How does a small protein hold on to a surface rich in arginine and lysine? Acidic side chains can pair with those charges, but water competes for every pairing, and the nonpolar patches in between call for different chemistry. That is the problem posed by this site on a rhodanese domain-containing protein from Alphaproteobacteria.

The target sequence: MKFRVTALAATAILAVFPAFAGEIDSSVDARALPKGKTTPLGLYLTPEDAHAALTEEPGIVFIDVRDPLEVNFVGNAEGTDANVPLAFATHNFDPKRGGYAMARNPDFVVGVDAVIAAEGRDKGDPVFVMCRSGGRSAEAAAALAKAGYSNVWSIVEGFEGDSDKATGRRDVNGWQNAGLPWSYKLDAEIAWRPAGEK

The starting design, a 76-residue minibinder: SLLDEIKKILKKLGYPEDFVKYFEEKMKEDPEDLLFGILYDDDDEDEDEEPTEAELIGLIQYVYQLYLRDKKEKEQ

In silico complex, binder last:
């Protein structure tokens, strides 16, 4: 009785899904950015680029890092998942700067962690951060990078945009001036709640 | 020094001595990490300028919240 040796070459072709390829297109020239808008990760968006990406991928986590009163009185972008403030305005008027000083939110990173978890994401998934004009969102991206986030994009013009140097008005660029969708309505789902509030 | 200015503000505002020590220890451990907590206005193009007293008070308020949290955790 002769043994038949059958060579079994089982090639299992698994559908390999690549780690998300960078489908997020940016028109920002990082070399032209003011120093205060640069981030350690070097990931930047215009408001238009951010809106286009959010339209294609609605699951991208989009965080407004402004003071809750700015969101309340100035408005908020459509598609915002949460307001997680980087800082709060204080009552300490600064005559040299012509405004009230800010104090960082000690719960900023924990607040972002909670949003990421609620959205079923992790620290490698894209996160968009937006503030008034790009300064605080760069700082927010730096804080998140230090906390192990690897895919944080700063919206360099912010919600209101840069000041016009001749007039001091914010009528140059930014989410609002680009005509992107926004409103004064503040939904409870996006509103900032201090840690330990239900 | 910037630390000396901060300590003068801490004394002026009546912060506890153990917080002054806490602040000194944080400054010694990682001064860049601590000073990262200073926030400037979004439109301030002169980020290389020394922080104002109001900006330092903002930093102190932030670090005081960290101090209170750390103190609470040690008591638990």
């Amino acid at each position: 009785m002769k043994f038949r040796v059958t060579a079994l070459a089982a090639t299992a072709i698994l559908a390999v899904f690549p780690a998300f390829a960078g489908e997020i297109d940016s028109s920002v020239d990082a070399r032209a950015l003011p120093k205060g808008k640069t981030t350690p990760l070097g990931l930047y968006l215009t408001p238009e680029d951010a809106h286009a990406a959010l339209t294609e991928e609605p699951g991208i986590v989009f965080i407004d890092v402004r003071d809750p009163l700015e969101v309340n009185f100035v408005g908020n972008a459509e598609g915002t998942d949460a307001n997680v403030p980087l800082a709060f305005a204080t009552h300490n008027f600064d005559p040299k700067r012509g405004g009230y000083a800010m104090a960082r939110n000690p719960d900023f990173v924990v607040g972002v962690d909670a949003v990421i978890a609620a959205e079923g994401r992790d620290k490698g998934d894209p996160v968009f951060v937006m503030c008034r004009s790009g300064g605080r969102s760069a700082e927010a991206a730096a804080a998140l990078a230090k906390a192990g986030y690897s895919n944080v994009w700063s919206i360099v013009e912010g919600f209101e945009g840069d000041s016009d140097k001749a007039t001091g008005r914010r009528d140059v660029n930014g989410w609002q001036n680009a005509g992107l969708p926004w409103s004064y309505k503040l939904d409870a789902e996006i509103a900032w709640r201090p840690a330990g509030e239900k | 020094s910037l630390l000396d200015e901060i300590k003068k503000i801490l004394k002026k505002l009546g912060y506890p001595e153990d917080f002054v020590k806490y602040f000194e220890e944080k400054m010694k451990e990682d001064p860049e990490d601590l000073l990262f907590g200073i926030l400037y206005d979004d439109d301030d193009e002169d980020e290389d300028e020394e922080p104002t007293e109001a900006e330092l008070i903002g930093l102190i308020q932030y670090v005081y919240q960290l101090y209170l949290r750390d103190k609470k955790e040690k008591e638990q």

The structures and binding effects that follow are all computed, so they are plausible estimates and not measurements.

The binder meets the target with its third helix, its fourth helix and the acidic loop between them. Every substitution is made in the binder, and each trial is built on the running best and compared with it.

Q: What happens with D44N in the loop and Q61I in the fourth helix?

A: Predicted binding is stronger. The binder's Gln61 only grazes the target's Thr90 and Ala103, whereas isoleucine settles against both, plausibly because a branched hydrocarbon suits their methyl groups. Asn44 gives up the aspartate's salt bridge to the target's Arg97, while the binder's Glu49 gains one to the target's Lys96. Neither substitution can be credited alone, and both are carried forward.

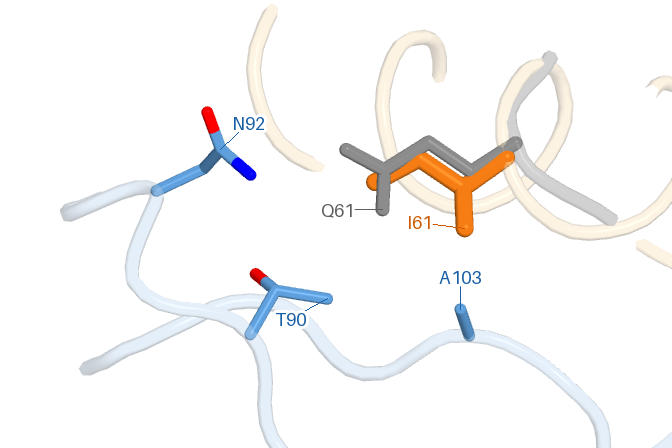
Q61I beside the target's Thr90, Asn92 and Ala103, with the old side chain gray, the new one orange and target residues blue. Throughout, dashed lines are the polar contacts of just the one model drawn; the discussion ignores those that don't recur across predictions.

Q: What about D33E in the third helix and I57K in the fourth?

A: The pair is predicted to be harmless, with no gain, so the running best stays. Glutamate preserves the salt bridge from position 33 to the target's Lys146. Lysine lies against the target's Asn92 as isoleucine does, perhaps using the hydrocarbon part of its side chain.

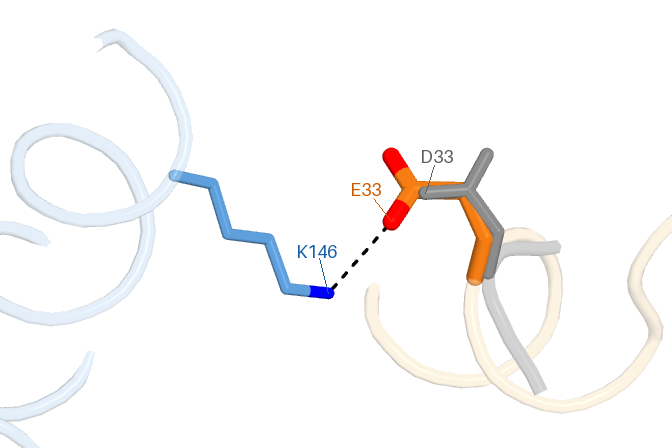
D33E near the target's Lys146.

Q: Suppose we make F36Y in the third helix and D42W in the loop?

A: Predicted binding is far weaker. The binder's Phe36 rests against the target's Arg104, Ala142 and Ala143, and its backbone hydrogen-bonds to that arginine. Tyrosine lies against the target's Glu139 instead. Trp42 cannot replace the aspartate's salt bridge to the target's Arg136 and finds no lasting partner. The whole binder shifts, so the damage is hard to assign.

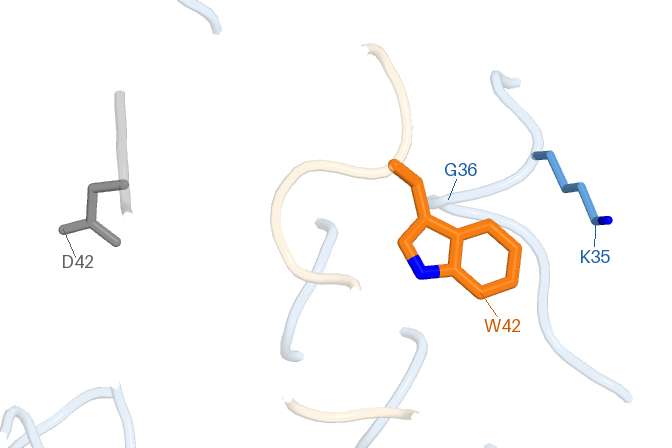
D42W, with the old binder laid onto the new pose and the target's Lys35 and Gly36 drawn.

Q: How does the binder respond to D42E in the loop and Y62S in the fourth helix?

A: It scores far below the running best. Glu42 keeps the charge but trades the salt bridge to the target's Arg136 for hydrogen bonds to the target's Ser133 and Gly135 backbone. The binder's Tyr62 spans the target's Arg104 and Pro106, while serine touches only the arginine. Both the reach of the acid and the loss of the ring may matter.

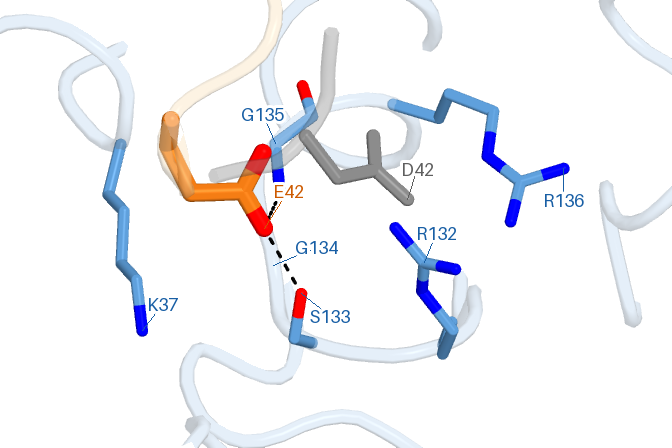
D42E beside the target's Ser133, Gly135 and Arg136.

Q: And E47Y in the loop, together with I57T?

A: These are predicted to impair binding. Tyr47 touches the target's Lys35 as glutamate does, though without a complementary charge. The smaller Thr57 hardly reaches the target's Asn92, and the binder's Ile61 leaves the target's Thr90. Looser packing along the fourth helix is one possible cause.

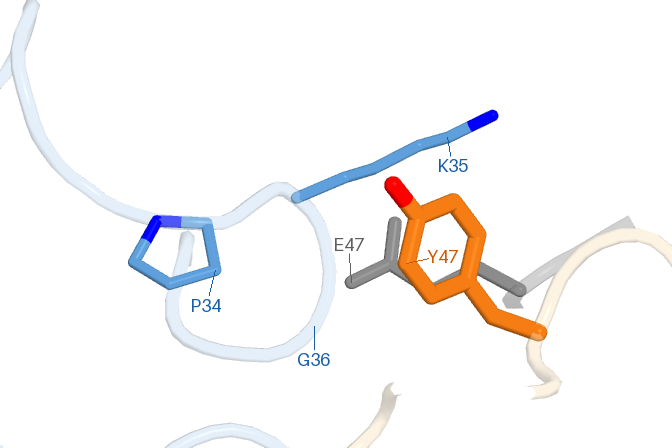
E47Y near the target's Pro34, Lys35 and Gly36.

Q: What comes of D33R with Y62W?

A: The predicted harm is large. Arg33 loses the salt bridge to the target's Lys146, as we would expect when a positive charge replaces a negative one. Trp62 still covers the target's Arg104 and Pro106, so the charge reversal is the more visible suspect, although the larger ring is not cleared. A hydrogen bond from the binder's Gly37 backbone to the target's Arg104 also goes.

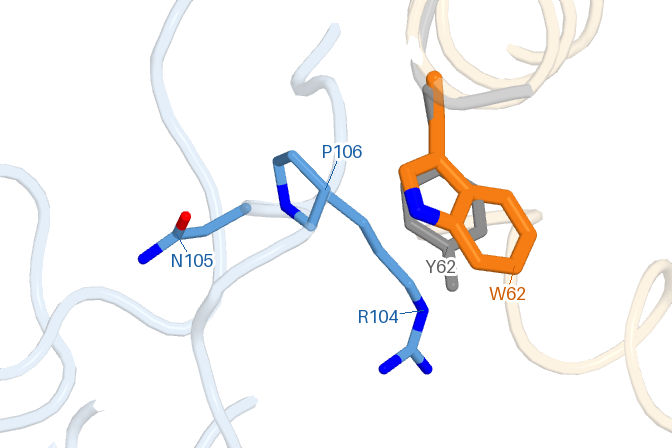
Y62W beside the target's Arg104, Asn105 and Pro106.

Q: Now take L39W in the loop and Y62Q. What follows?

A: Binding is predicted to be much weaker. The binder's Leu39 nestles against the target's Arg104 and Glu139, but tryptophan makes no stable contact, perhaps for lack of room. Gln62, like serine, keeps the target's Arg104 and loses its Pro106. An aromatic face seems well suited to lying against that proline ring.

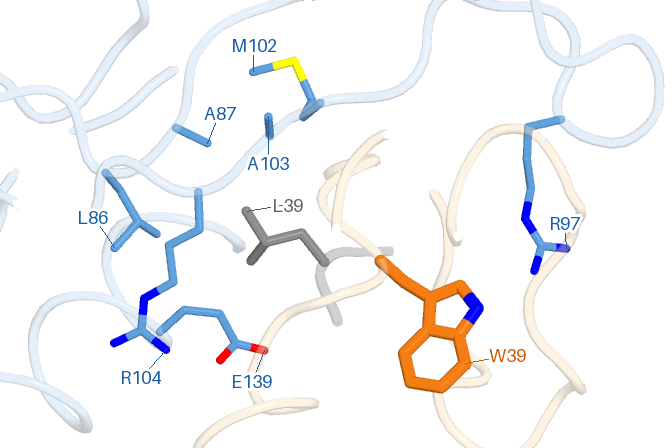
L39W near the target's Met102, Arg104 and Glu139.

Q: What if D33R is paired with I61V?

A: This design falls far below the running best. Arg33 only brushes the target's Lys146. Val61, a carbon shorter than isoleucine, keeps the target's Ala103 but loses its Thr90. Both designs carrying Arg33 do very poorly, which points toward charge repulsion, though the arginine is never tested alone.

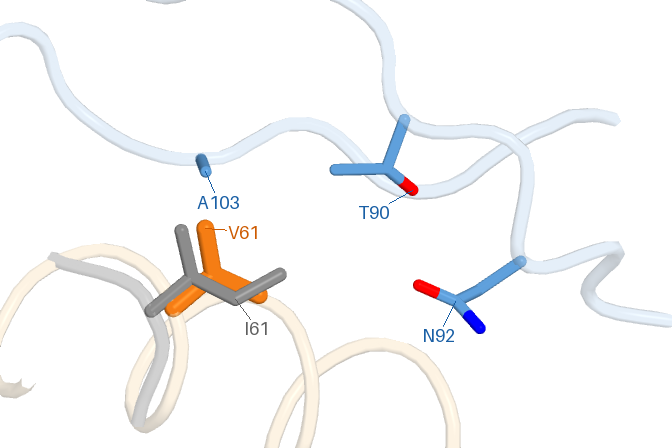
I61V beside the target's Thr90, Asn92 and Ala103.

Q: How do the loop neighbors I38Q and L39M fare?

A: They are predicted to be harmful. Position 38 makes only glancing contact before and after. Met39 loses leucine's fit against the target's Arg104 and merely skims its Glu139. The backbone hydrogen bonds to that arginine move from the binder's Phe36 and Gly37 to its Asp33 and Leu34. A flexible, unbranched side chain may hold this segment in place less well.

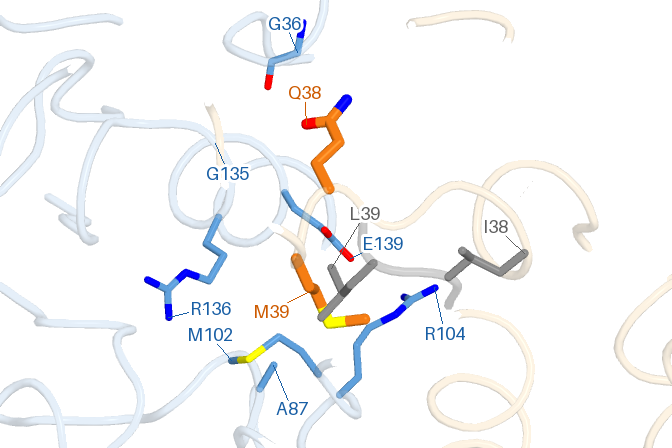
L39M and I38Q near the target's Met102, Arg104 and Glu139.

Q: What do D33Y and the loop substitution Y40W do?

A: Predicted binding weakens. Tyr33 lies against the target's Arg104 and Lys146, and the binder's Asp30 takes over the salt bridge to that lysine. Position 40 stays marginal, grazing the target's Arg97 before and its Glu139 after. The binder's Gly37 loses its hydrogen bond to the target's Arg104, so the added rings may disturb more than they contribute.

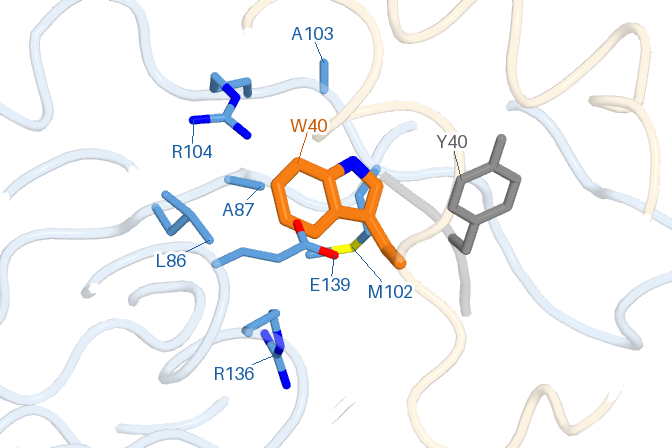
Y40W near the target's Met102, Arg136 and Glu139.

Q: Consider D43E in the loop and Q65Y in the fourth helix. What is the result?

A: They are predicted to impair binding severely. Glu43 keeps the salt bridge to the target's Arg170 and adds a hydrogen bond to its Ser163, while Tyr65 touches the target's Pro106 as glutamine does. These contacts do not explain the drop. Elsewhere, the binder's Asp42 and Glu49 lose their salt bridges to the target's Arg136 and Lys96, which may reflect a disturbed loop.

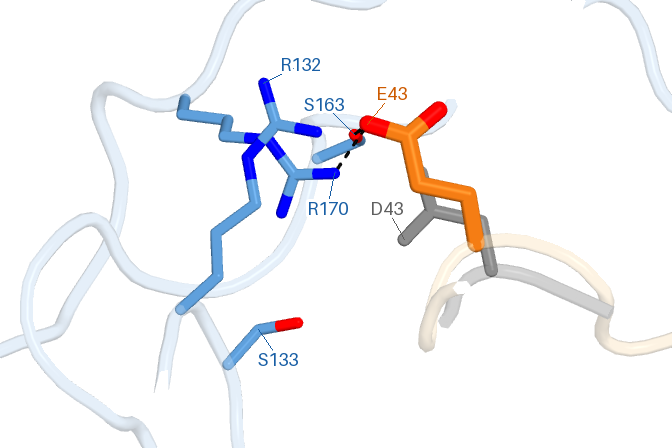
D43E beside the target's Ser163 and Arg170.

Q: Where does D33Y lead when combined with E45A in the loop?

A: The combination scores below the running best. Tyr33 now rests against the target's Arg104 and Ala143, again leaving the target's Lys146 to the binder's Asp30. Position 45 has no persistent contact in either form, but the binder's Asp42 loses its bridge to the target's Arg136. Taken together, the variants at position 33 suggest a preference for an acid.

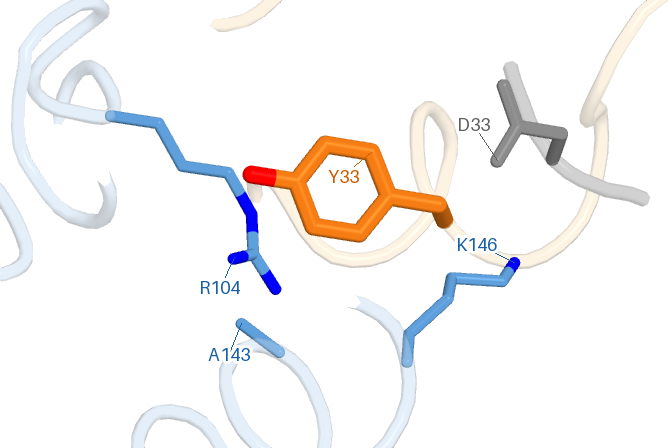
D33Y near the target's Arg104, Ala143 and Lys146.

Q: What should we expect from F36S with L39V?

A: The pair is predicted to improve binding. Ser36 gives up the phenyl ring's packing but keeps the backbone hydrogen bond to the target's Arg104, which needs no particular side chain. Val39 fits against the target's Ala87, Met102 and Arg104, and the binder's Asp43 gains a hydrogen bond to the target's Ser163. Smaller residues may let the loop seat better, even though the binder's Gly37, Ile57 and Ile61 lose contacts. The credit cannot be divided, and both substitutions join the running best.

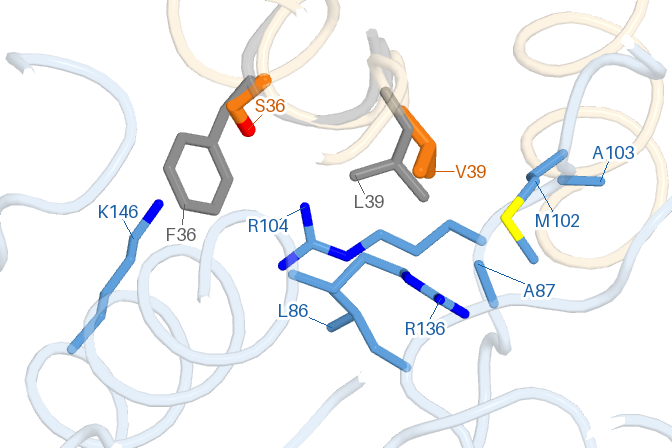
L39V and F36S near the target's Ala87, Met102 and Arg104.

Q: What changes with E47P and, in the fourth helix, G58A?

A: Predicted binding is about the same, and neither is kept. Pro47 stays against the target's Lys35 and Gly36 but loses glutamate's hydrogen bond to that glycine's backbone. Ala58 adds a methyl group against the target's Ala103, which glycine scarcely touches. Gains and losses may cancel.

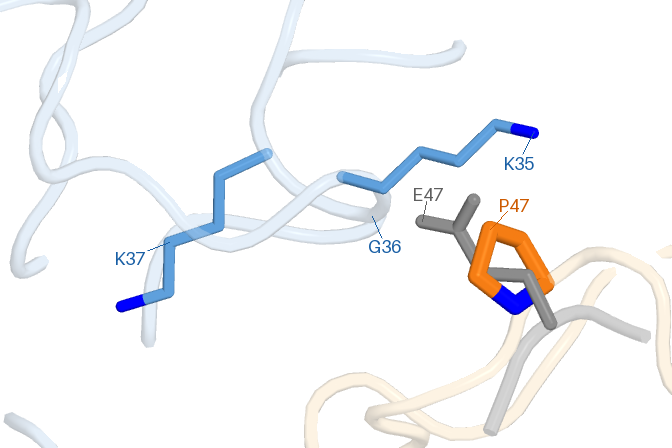
E47P beside the target's Lys35, Gly36 and Lys37.

Q: And E47D with R69K in the fourth helix?

A: The design scores level with the running best, which stands. The shorter Asp47 loses the target's Gly36 and only skims its Lys35, while Lys69 preserves arginine's salt bridge to the target's Asp107. The binder's Glu49 loses its bridges to the target's Lys96 and Arg97 with no evident net cost, a reminder that salt bridges are not all equally valuable.

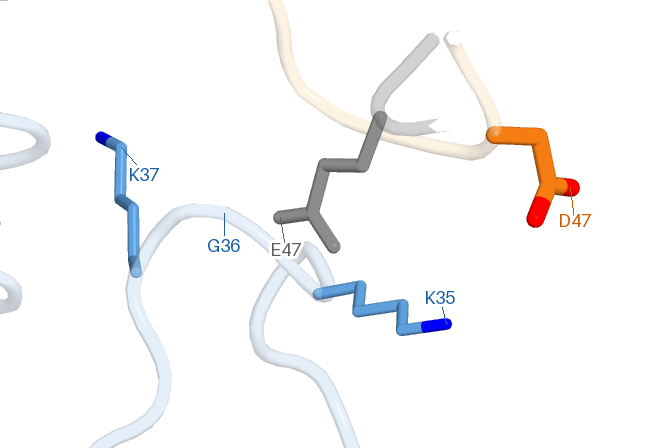
E47D near the target's Lys35, Gly36 and Lys37.

The overall best carries D44N, Q61I, F36S and L39V. It scores far above the starting design, and its interface is predicted with confidence.

Its sequence: SLLDEIKKILKKLGYPEDFVKYFEEKMKEDPEDLLSGIVYDDDNEDEDEEPTEAELIGLIIYVYQLYLRDKKEKEQ

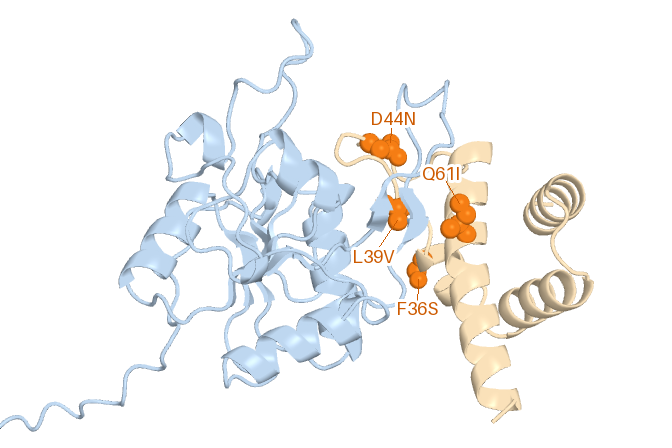
The final complex, with the target pale blue, the binder pale orange and side chains that differ from the start shown as orange spheres.

So what does this target want? Bearing in mind that the substitutions come in pairs, the predictions favor acids placed to meet its positive charges: aspartate or glutamate at binder position 33 for the target's Lys146, and aspartates at 42 and 43 for its Arg136 and Arg170. Either arginine or lysine at binder position 69 can meet the target's Asp107.

Between those charges, they favor close fit over bulk. On the binder, that means serine at 36, with its backbone bonded to the target's Arg104, together with valine at 39 against the target's Ala87 and Met102. It also means isoleucine at 61 against the target's Ala103 and tyrosine at 62 across its Arg104 and Pro106. The predictions argue against arginine or tyrosine at 33, tryptophan or methionine at 39, and replacing the binder's Asp42, Asp43 or Tyr62, even with a close chemical relative.